Antibody Fv variants against a YHS domain protein

The target is a YHS domain protein from Bacteroidota: MRKLIFKLMLLYASFLQAQTNQKNGVAIEGHDPVAYFTMNKAVRGSKQLQAKFEDATYYFATIDNKRLFEENPRKYIPQYGGYCAYGMSNGYKAPIEPEAFTIVDGKLYLNYNLEVRKEWQKERDERIKRADANWNKMHKK

The starting Fv, with heavy (HC) and light (LC) chains each numbered sequentially: VH: QVQLVQSGAEVKKPGASVKVSCKAFGYTFTDYWIHWVRQAPGQGLEWVGWIIPDEGHTRYAQKFQGRVTMTRDTSISTAYMELSRLRSDDTAVYYCARPLGRNVYVLDSWGQGTMVTVSS VL: DIQMTQSPSSVSASVGDRVTIACQASQYIYNLLNWYQQRPGKAPQLLIYKASNLHSGVPSRFSGSGSGTDFTLTINSLQPEDFATYYCQQDRIFTLTFGGGTKLEIK

Here is the predicted structure of the unmutated complex.
């Protein structure tokens, strides 16, 4: 009983600390999270094609992309809640430009702008390790 | 309407500290970074640093590292900048500024400025 | 560390004149350059961001151009209220650096 309650509280606390980078409830400035993987580019989605996941709404360019997202949202959502991967490697949340993206090992990373993306790429593996640790620390007890 | 209202002028002796406040109105304080910029009399603008009010994370210009501390109190939508071990060349008007949306290095809204005078 | 050099340091001009102010970065900064106007005794005000984007409420006589290391602010019909000091500022990665300023005086 106490172990199950503790596990449920850990899961609940994780949800309470989750925070998606968004403006007016919309993630990634309305760009399609699936299109990054299927088209390798930043594509604006439509307000008419949307789905909510956790604390944010995502827009899609096609009905097929909306379907793919709904089947497995965590496959397509950007790392670190959609905050800048470079900023997260330094322990802070910074905004992003949708065009400043990189996919590494099936995971979407966003950066503040293309220049920051170039700097991030220089030490990418180390910055991913640091950002992963920093993000987990922000969202763990 | 976005407004940043700063604390009043300060006169300090060398070696003292000063703490300037910047109260935000007309927007969600924790959604925007706050920068601090100073201007010595007759001189140009000099960036001091920034704070992310939501998290409390800061970054300072190298010149001020070790002497400046930026904090905030989110319950009253107020940012603070404290400068210690004051010297006469710290005499300046100190501004807080808020970025233009998500362009965190483009300074849109500025406070009215706080004159800090350091003299014997 | 990216240094910003403005020229001229001051300029005198008449109402109606076309004035240009130059700003040079010590390193390539793409279009990541902003312009501010500061009237005497006032806080700075944003004029132009990302080299050429006119901020809301700024008169159309102001324009910005350039990329890389060389940037220009142009005022195409100087008005009495344009008497001020103008600053460029780079915003490439992590820190902010301002130019030394250009004081515009009306003859």
């Amino acid at each position: 009983m106490r172990k199950l309650i503790f596990k449920l509280m850990l899961l609940y606390a994780s949800f309470l600390q989750a925070q998606t980078n968004q403006k007016n409830g919309v993630a990634i400035e309305g760009h399609d999270p699936v299109a990054y993987f299927t088209m390798n580019k930043a594509v604006r989605g439509s307000k008419q094609l949307q789905a909510k996941f956790e604390d944010a709404t995502y827009y899609f360019a096609t009905i097929d992309n909306k379907r793919l997202f709904e089947e497995n949202p965590r496959k397509y959502i950007p790392q670190y809640g959609g905050y800048c991967a470079y900023g997260m490697s330094n322990g802070y949340k910074a905004p992003i430009e949708p065009e400043a993206f990189t996919i590494v090992d099936g995971k979407l990373y966003l950066n503040y702008n293309l220049e920051v993306r170039k700097e991030w790429q220089k030490e990418r593996d180390e910055r991913i390790k640091r950002a992963d640790a920093n993000w987990n620390k922000m969202h763990k007890k | 309407q976005v407004q940043l209202v700063q604390s009043g002028a300060e006169v300090k002796k060398p070696g003292a500290s000063v703490k300037v406040s910047c109260k935000a109105f007309g927007y969600t304080f924790t959604d925007y970074w706050i920068h601090w910029v100073r201007q010595a009399p007759g001189q140009g603008l000099e960036w001091v640093g920034w704070i992310i009010p939501d998290e409390g994370h800061t970054r300072y210009a190298q010149k001020f590292q070790g002497r400046v501390t930026m904090t905030r109190d989110t319950s009253i939508s107020t940012a603070y900048m404290e400068l210690s071990r004051l010297r006469s060349d710290d005499t300046a008007v100190y501004y807080c500024a808020r970025p233009l949306g998500r362009n965190v290095y483009v300074l849109d809204s500025w406070g009215q400025g706080t004159m800090v005078t350091v003299s014997s | 560390d990216i240094q910003m050099t403005q020229s001229p340091s001051s300029v005198s001009a008449s109402v109606g004149d076309r004035v240009t102010i130059a700003c040079q970065a010590s390193q390539y900064i793409y279009n990541l350059l902003n312009w501010y106007q500061q009237r005497p005794g006032k806080a700075p005000q944003l004029l132009i961001y990302k080299a050429s984007n006119l901020h809301s409420g700024v008169p159309s006589r102001f324009s910005g151009s350039g990329s890389g290391t060389d940037f220009t602010l142009t005022i195409n019909s100087l008005q009495p209220e344009d008497f001020a000091t103008y600053y460029c500022q780079q915003d490439r990665i992590f820190t902010l650096t301002f130019g030394g300023g250009t004081k515009l005086e009306i003859k």

Nothing here was measured; every structure and every effect on binding is a computed prediction.

1. HC I52L, HC R102F and LC Y30F replace residues that respectively rest on target Y92, lie against target P95 and hydrogen-bond to target E115 and K118. Is this variant predicted to bind more tightly than the starting design? No; predicted binding is far weaker. The model cannot place the Fv reliably. Losing the arginine's charge or the tyrosine's hydroxyl may matter, but the three effects cannot be separated. The starting design remains the running best.

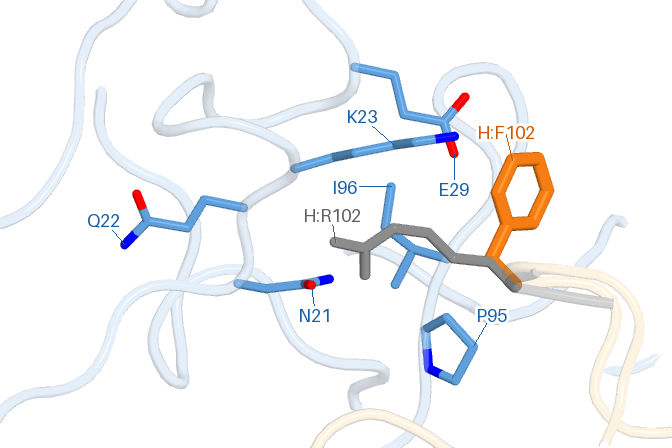
HC R102F is overlaid on the earlier pose, with the old side chain gray, the new one orange and target N21, Q22, K23, E29, P95 and I96 blue. The close-ups each come from a single predicted structure, whose polar contacts are dashed; the text goes by what most predictions agree on, which may be fewer bonds.

2. HC D54 has no lasting target contact, LC Y30 hydrogen-bonds to target E115 and K118, and LC I93 leans on target E119. True or false: HC D54E, LC Y30S and LC I93L together would boost predicted affinity. True, it rises sharply, and all three are carried forward. HC E54 still makes no lasting contact, while LC S30 touches target E115 without the hydrogen bonds. LC L93 reaches target V116 as well as E119. Leucine's shape may suit this helix better, though no substitution can take the credit alone.

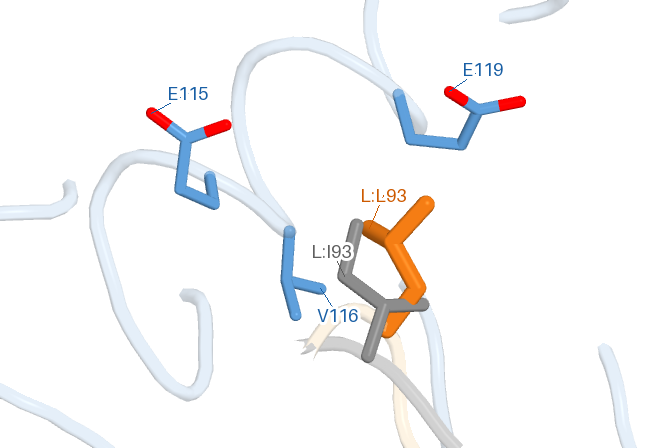
LC I93L is shown with target E115, V116 and E119.

3. LC Y28 grazes target E115, LC S30 sits against it, and LC L93 covers target V116 and E119. Is LC Y28N with LC S30D and LC L93I affinity-enhancing, affinity-reducing or affinity-neutral? Strongly affinity-reducing, in the prediction. No dependable complex emerges. Aspartate beside target E115 could cause repulsion, and isoleucine may give up the contact with target V116.

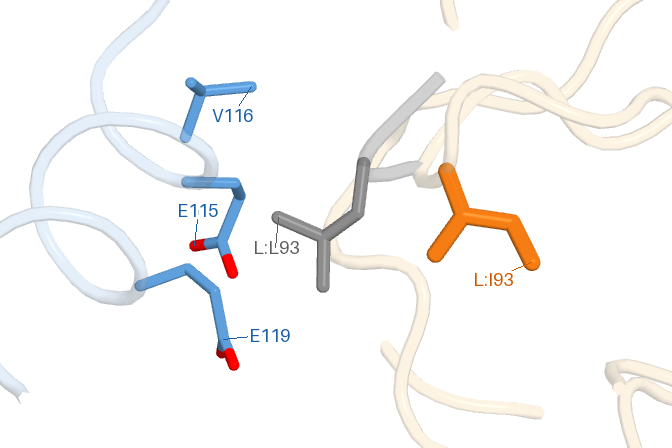
LC L93I is overlaid on the earlier pose beside target E115, V116 and E119.

4. HC W50 and I52 press on target Y92, while HC R102 in the running best lies against target P95 and forms salt bridges with E29 and E97. Is a variant with HC W50I, I52M and R102W expected to bind worse? Yes, far worse. Its placement is uncertain. It plausibly suffers both from thinner packing around target Y92 and from losing a positive charge beside two glutamates.

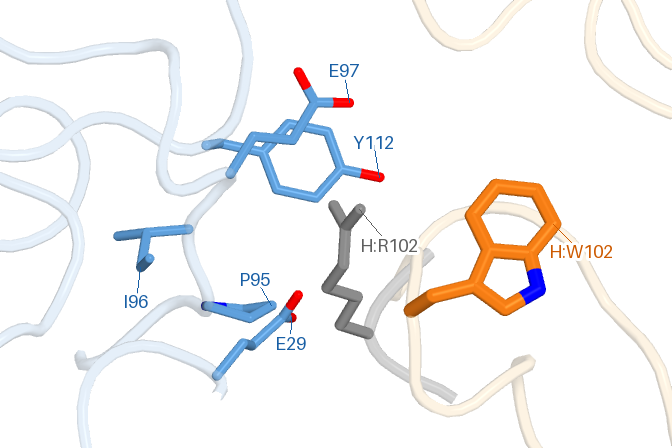
HC R102W is overlaid on the earlier pose beside target E29, P95, I96, E97 and Y112.

5. HC R102 pairs with target E29 and E97, and LC L32 touches target E115. Would HC R102Y with LC L32T bind any differently from the running best? Yes, much more weakly, the model predicts. The tyrosine meets target K23 instead, and the threonine only brushes target N113. LC R92 also loses its salt bridge to target E115. New contacts, from HC N103 to target Y112 and from LC F94 to target Y92, apparently cannot replace the lost charge pairs.

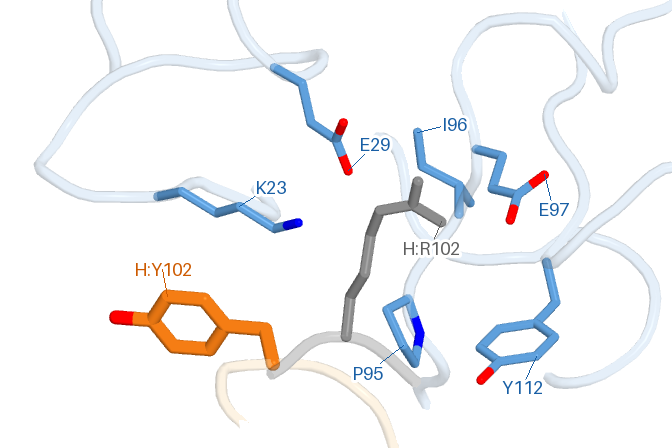
HC R102Y is shown with target K23, E29, P95, I96, E97 and Y112.

6. HC V104 nestles against target P95 and Y112, and its backbone hydrogen-bonds to that tyrosine. Does the HC V104I variant bind more tightly than the running best? No; predicted binding is weaker. Isoleucine keeps these contacts, but HC R102 no longer rests on target P95. The extra carbon may crowd a spot that valine already fills.

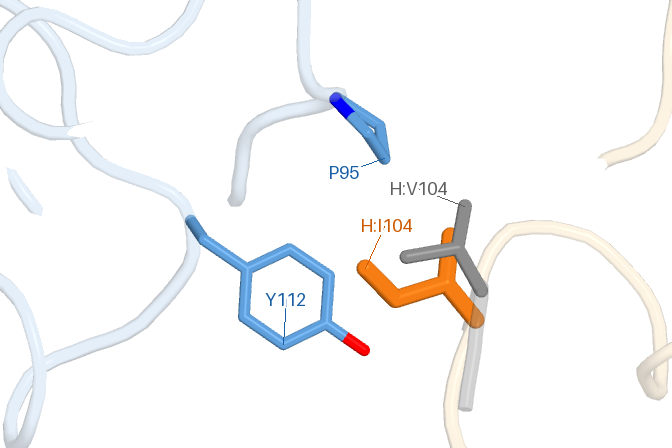
HC V104I is shown with target P95 and Y112.

7. LC L93 lies across target V116 and E119. True or false: LC L93K would boost affinity. False; predicted affinity falls steeply. The model finds no convincing binding arrangement. Although lysine could in principle pair with target E119, this lone substitution suggests that nonpolar packing against target V116 matters more.

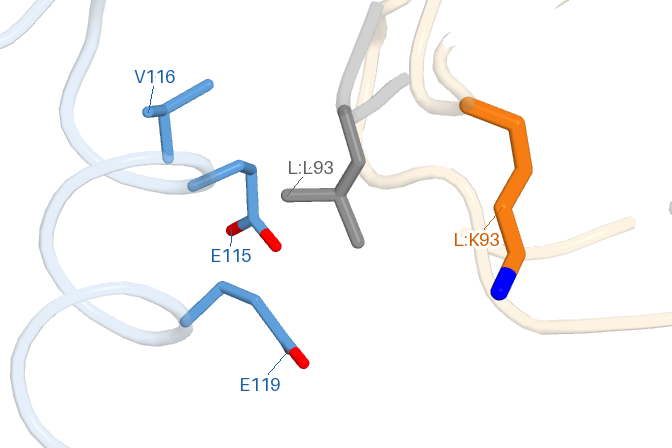
LC L93K is overlaid on the earlier pose beside target E115, V116 and E119.

8. HC E54 makes no persistent target contact, whereas HC R102 engages target E29, P95 and E97. Does HC E54D with HC R102Y count as affinity-enhancing, affinity-reducing or affinity-neutral? Affinity-reducing, as modelled. The aspartate likewise finds no partner. The tyrosine touches target K23 and P95 but cannot form salt bridges, which is the likely cost.

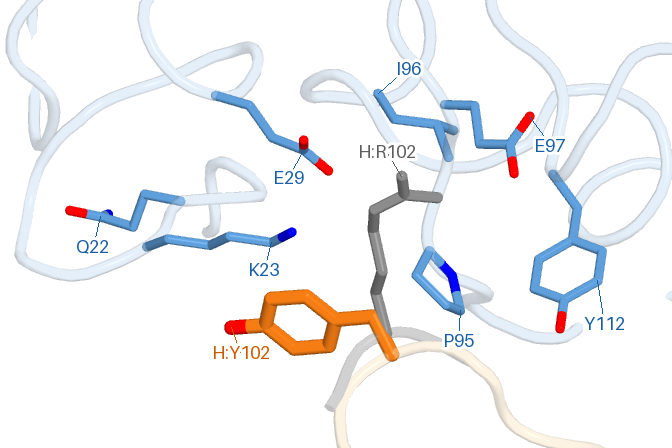
HC R102Y is shown with target Q22, K23, E29, P95, I96, E97 and Y112.

9. HC W33 covers target Y92 and A94, HC N103 skims target Y112, and LC R92 forms a salt bridge with target E115. Is a variant with HC W33S, HC N103P and LC R92L going to bind worse? Yes, it is predicted to be far worse. No reliable pose shows why. Removing a large ring, constraining the loop with proline and deleting a charge pair could each contribute.

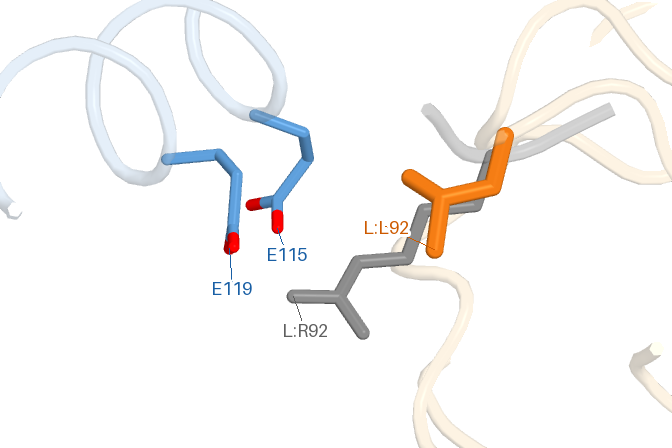
LC R92L is overlaid on the earlier pose beside target E115 and E119.

10. LC F94 sits among target Y86, A94, Y112 and V116, and HC R102 pairs with target E29 and E97. Would HC R102Y with LC F94W change binding relative to the running best? Yes, computed binding is much weaker. The Fv has no well-defined position. The drop exceeds that of round 8, which also includes HC R102Y, so tryptophan may be too bulky for this pocket.

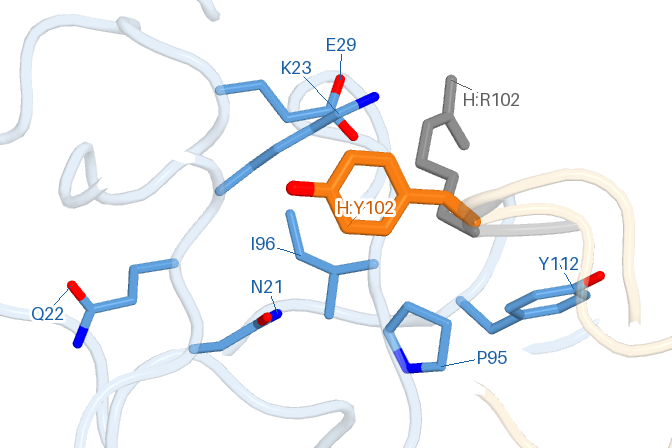
HC R102Y is overlaid on the earlier pose beside target N21, Q22, K23, E29, P95, I96 and Y112.

11. HC R102Y now comes with LC L93R, replacing the partner of target E29 and E97 and the leucine on target V116 and E119. Does this variant bind more tightly than the running best? No; modelled binding is far weaker. The complex is too uncertain to interpret, but as in round 7, a long charged side chain seems a poor replacement for leucine.

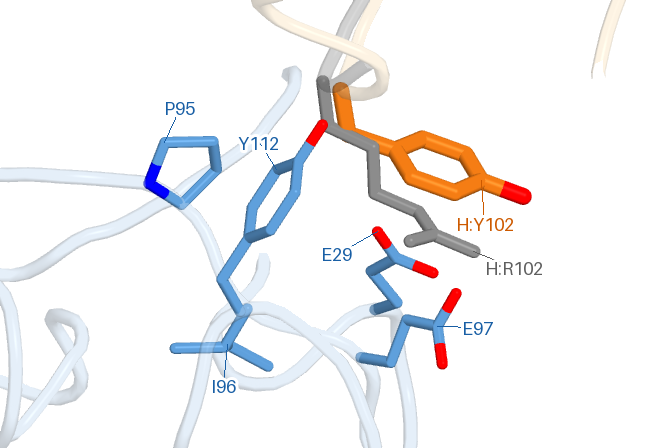
HC R102Y is overlaid on the earlier pose beside target E29, P95, I96, E97 and Y112.

12. HC V104 contacts target P95 and Y112, and LC F94 fills the neighbouring pocket by target Y86. True or false: HC V104P with LC F94M would raise affinity. False; predicted affinity drops a long way. The model settles on no trustworthy pose. Proline lacks an amide hydrogen and may disrupt the backbone bond to target Y112, while methionine offers no flat ring to the pocket's tyrosines.

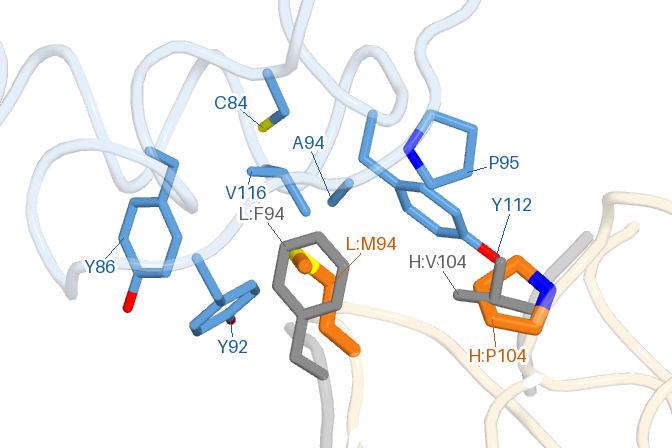
LC F94M and HC V104P are shown with target C84, Y86, Y92, A94, P95, Y112 and V116.

13. HC I52 touches target Y92, HC R102 bridges to target E29 and E97, and LC L93 rests on target V116 and E119. Are HC I52F, HC R102S and LC L93H together affinity-enhancing, affinity-reducing or affinity-neutral? Heavily affinity-reducing, by prediction. The new contacts cannot be established. Added bulk, lost charge and a more polar side chain on the helix are all possible causes.

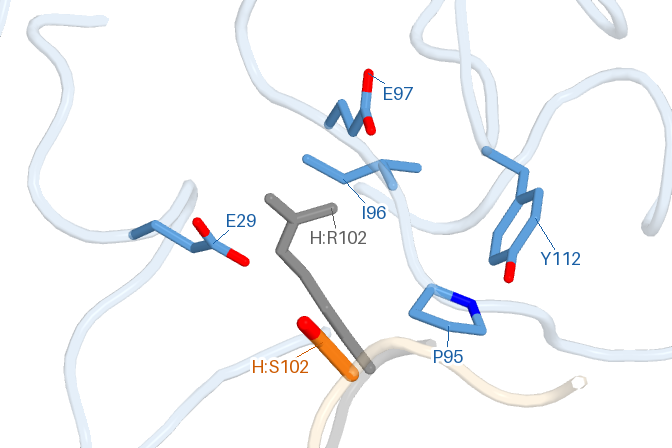
HC R102S is overlaid on the earlier pose beside target E29, P95, I96, E97 and Y112.

14. HC E54 has no regular partner on the target. Is HC E54D alone expected to make binding worse? No, it is about equal, and the running best keeps its glutamate. Aspartate also stays unengaged, though LC L93 picks up a contact with target E115. This points to HC R102Y as the cause of the loss in round 8, and to the LC substitutions as the source of the gain in round 2.

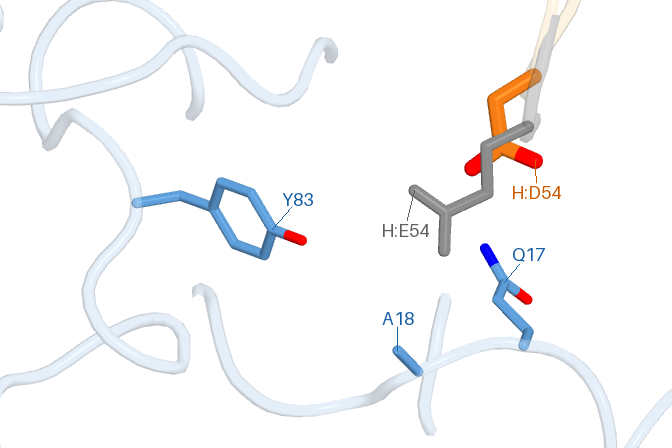
HC E54D is shown with target Q17, A18 and Y83.

15. HC H57 hydrogen-bonds to the backbone of target G91 and leans on target Y92, while LC D91 has no stable target contact. Would HC H57S with LC D91G bind any differently from the running best? Yes, more strongly in the prediction, and both are kept. Serine still touches target Y92 without the hydrogen bond, and glycine adds no contact. Target Y92 gains LC F94 as a neighbour and loses HC W33, and the salt bridge from LC K50 to target E97 disappears. These changes do not readily explain the gain.

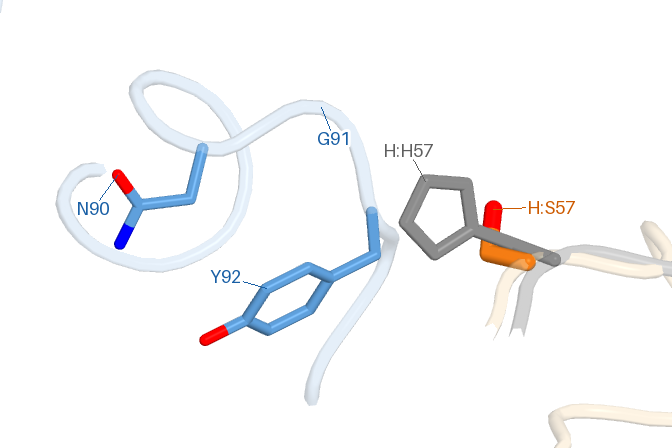
HC H57S is shown with target N90, G91 and Y92.

16. HC Y105 lies against target Y112. Does the HC Y105L variant bind more tightly than the running best? Yes, it is predicted to, and it becomes the running best. Leucine hardly reaches target Y112, but HC W33 regains its contact with target Y92. The smaller side chain may let the surrounding loops settle better.

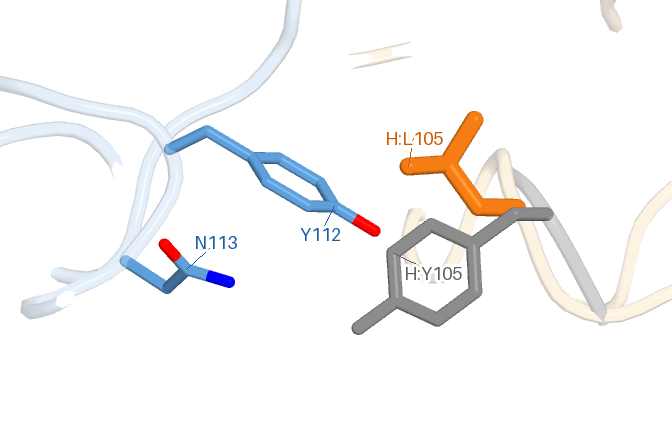
HC Y105L is shown with target Y112 and N113.

17. Neither HC I34 nor LC G91 consistently touches the target. True or false: HC I34M with LC G91D would boost affinity. False; predicted affinity stays about level, and neither is kept. The new residues make no lasting contact either, although LC K50 recovers its salt bridge to target E97. That bridge seems to matter little. The result also hints that HC H57S drives the gain in round 15, though no variant isolates it.

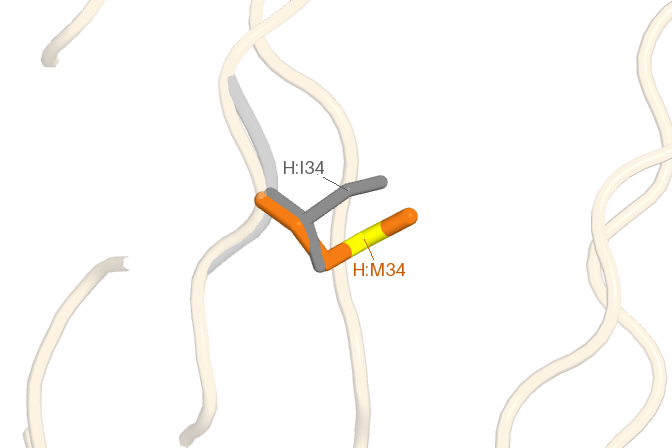
HC I34M is shown, with no target residue close enough to draw.

The best design overall comes from round 16 and is predicted to bind far better than the start. It carries HC D54E, H57S and Y105L with LC Y30S, D91G and I93L.

Its sequence is: VH: QVQLVQSGAEVKKPGASVKVSCKAFGYTFTDYWIHWVRQAPGQGLEWVGWIIPEEGSTRYAQKFQGRVTMTRDTSISTAYMELSRLRSDDTAVYYCARPLGRNVLVLDSWGQGTMVTVSS VL: DIQMTQSPSSVSASVGDRVTIACQASQYISNLLNWYQQRPGKAPQLLIYKASNLHSGVPSRFSGSGSGTDFTLTINSLQPEDFATYYCQQGRLFTLTFGGGTKLEIK

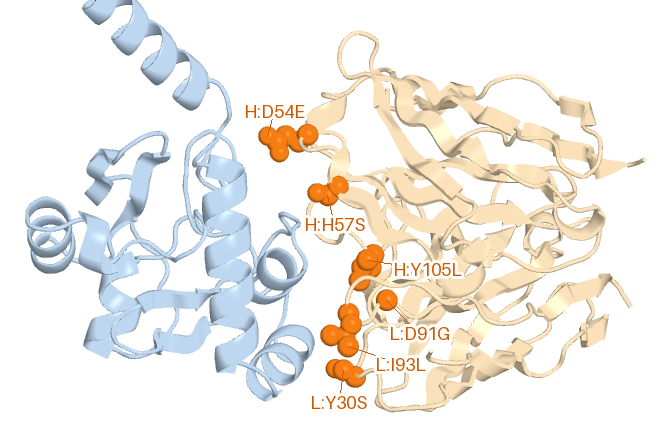
The whole final complex has the target in pale blue, the binder in pale orange and the side chains that differ from the start as orange spheres.

On the heavy chain, the predictions favor aromatic and aliphatic packing around target Y92, supplied by HC W33, W50 and I52, although these are only varied alongside other positions. HC E55 adds a hydrogen bond to the backbone of target K93. Arginine suits HC 102, where it ends up pairing with target E29, resting on P95 and bonding to the backbone of I96. Compact valine suits HC 104, against target P95 and Y112. Leucine is preferred to tyrosine at HC 105, and possibly serine to histidine at HC 57.

On the light chain, they favor phenylalanine at LC 94, in the pocket lined by target C84, Y86, Y92, A94, Y112 and V116, and leucine at LC 93 against target V116 and E119. LC R92 supplies positive charge for target E115 and E119, with LC S30 and L32 also touching E115. The predictions argue most directly against a positive charge at LC 93, extra bulk at HC 104 and losing the arginine at HC 102, and more tentatively against replacing LC F94 or putting proline at HC 103 or 104.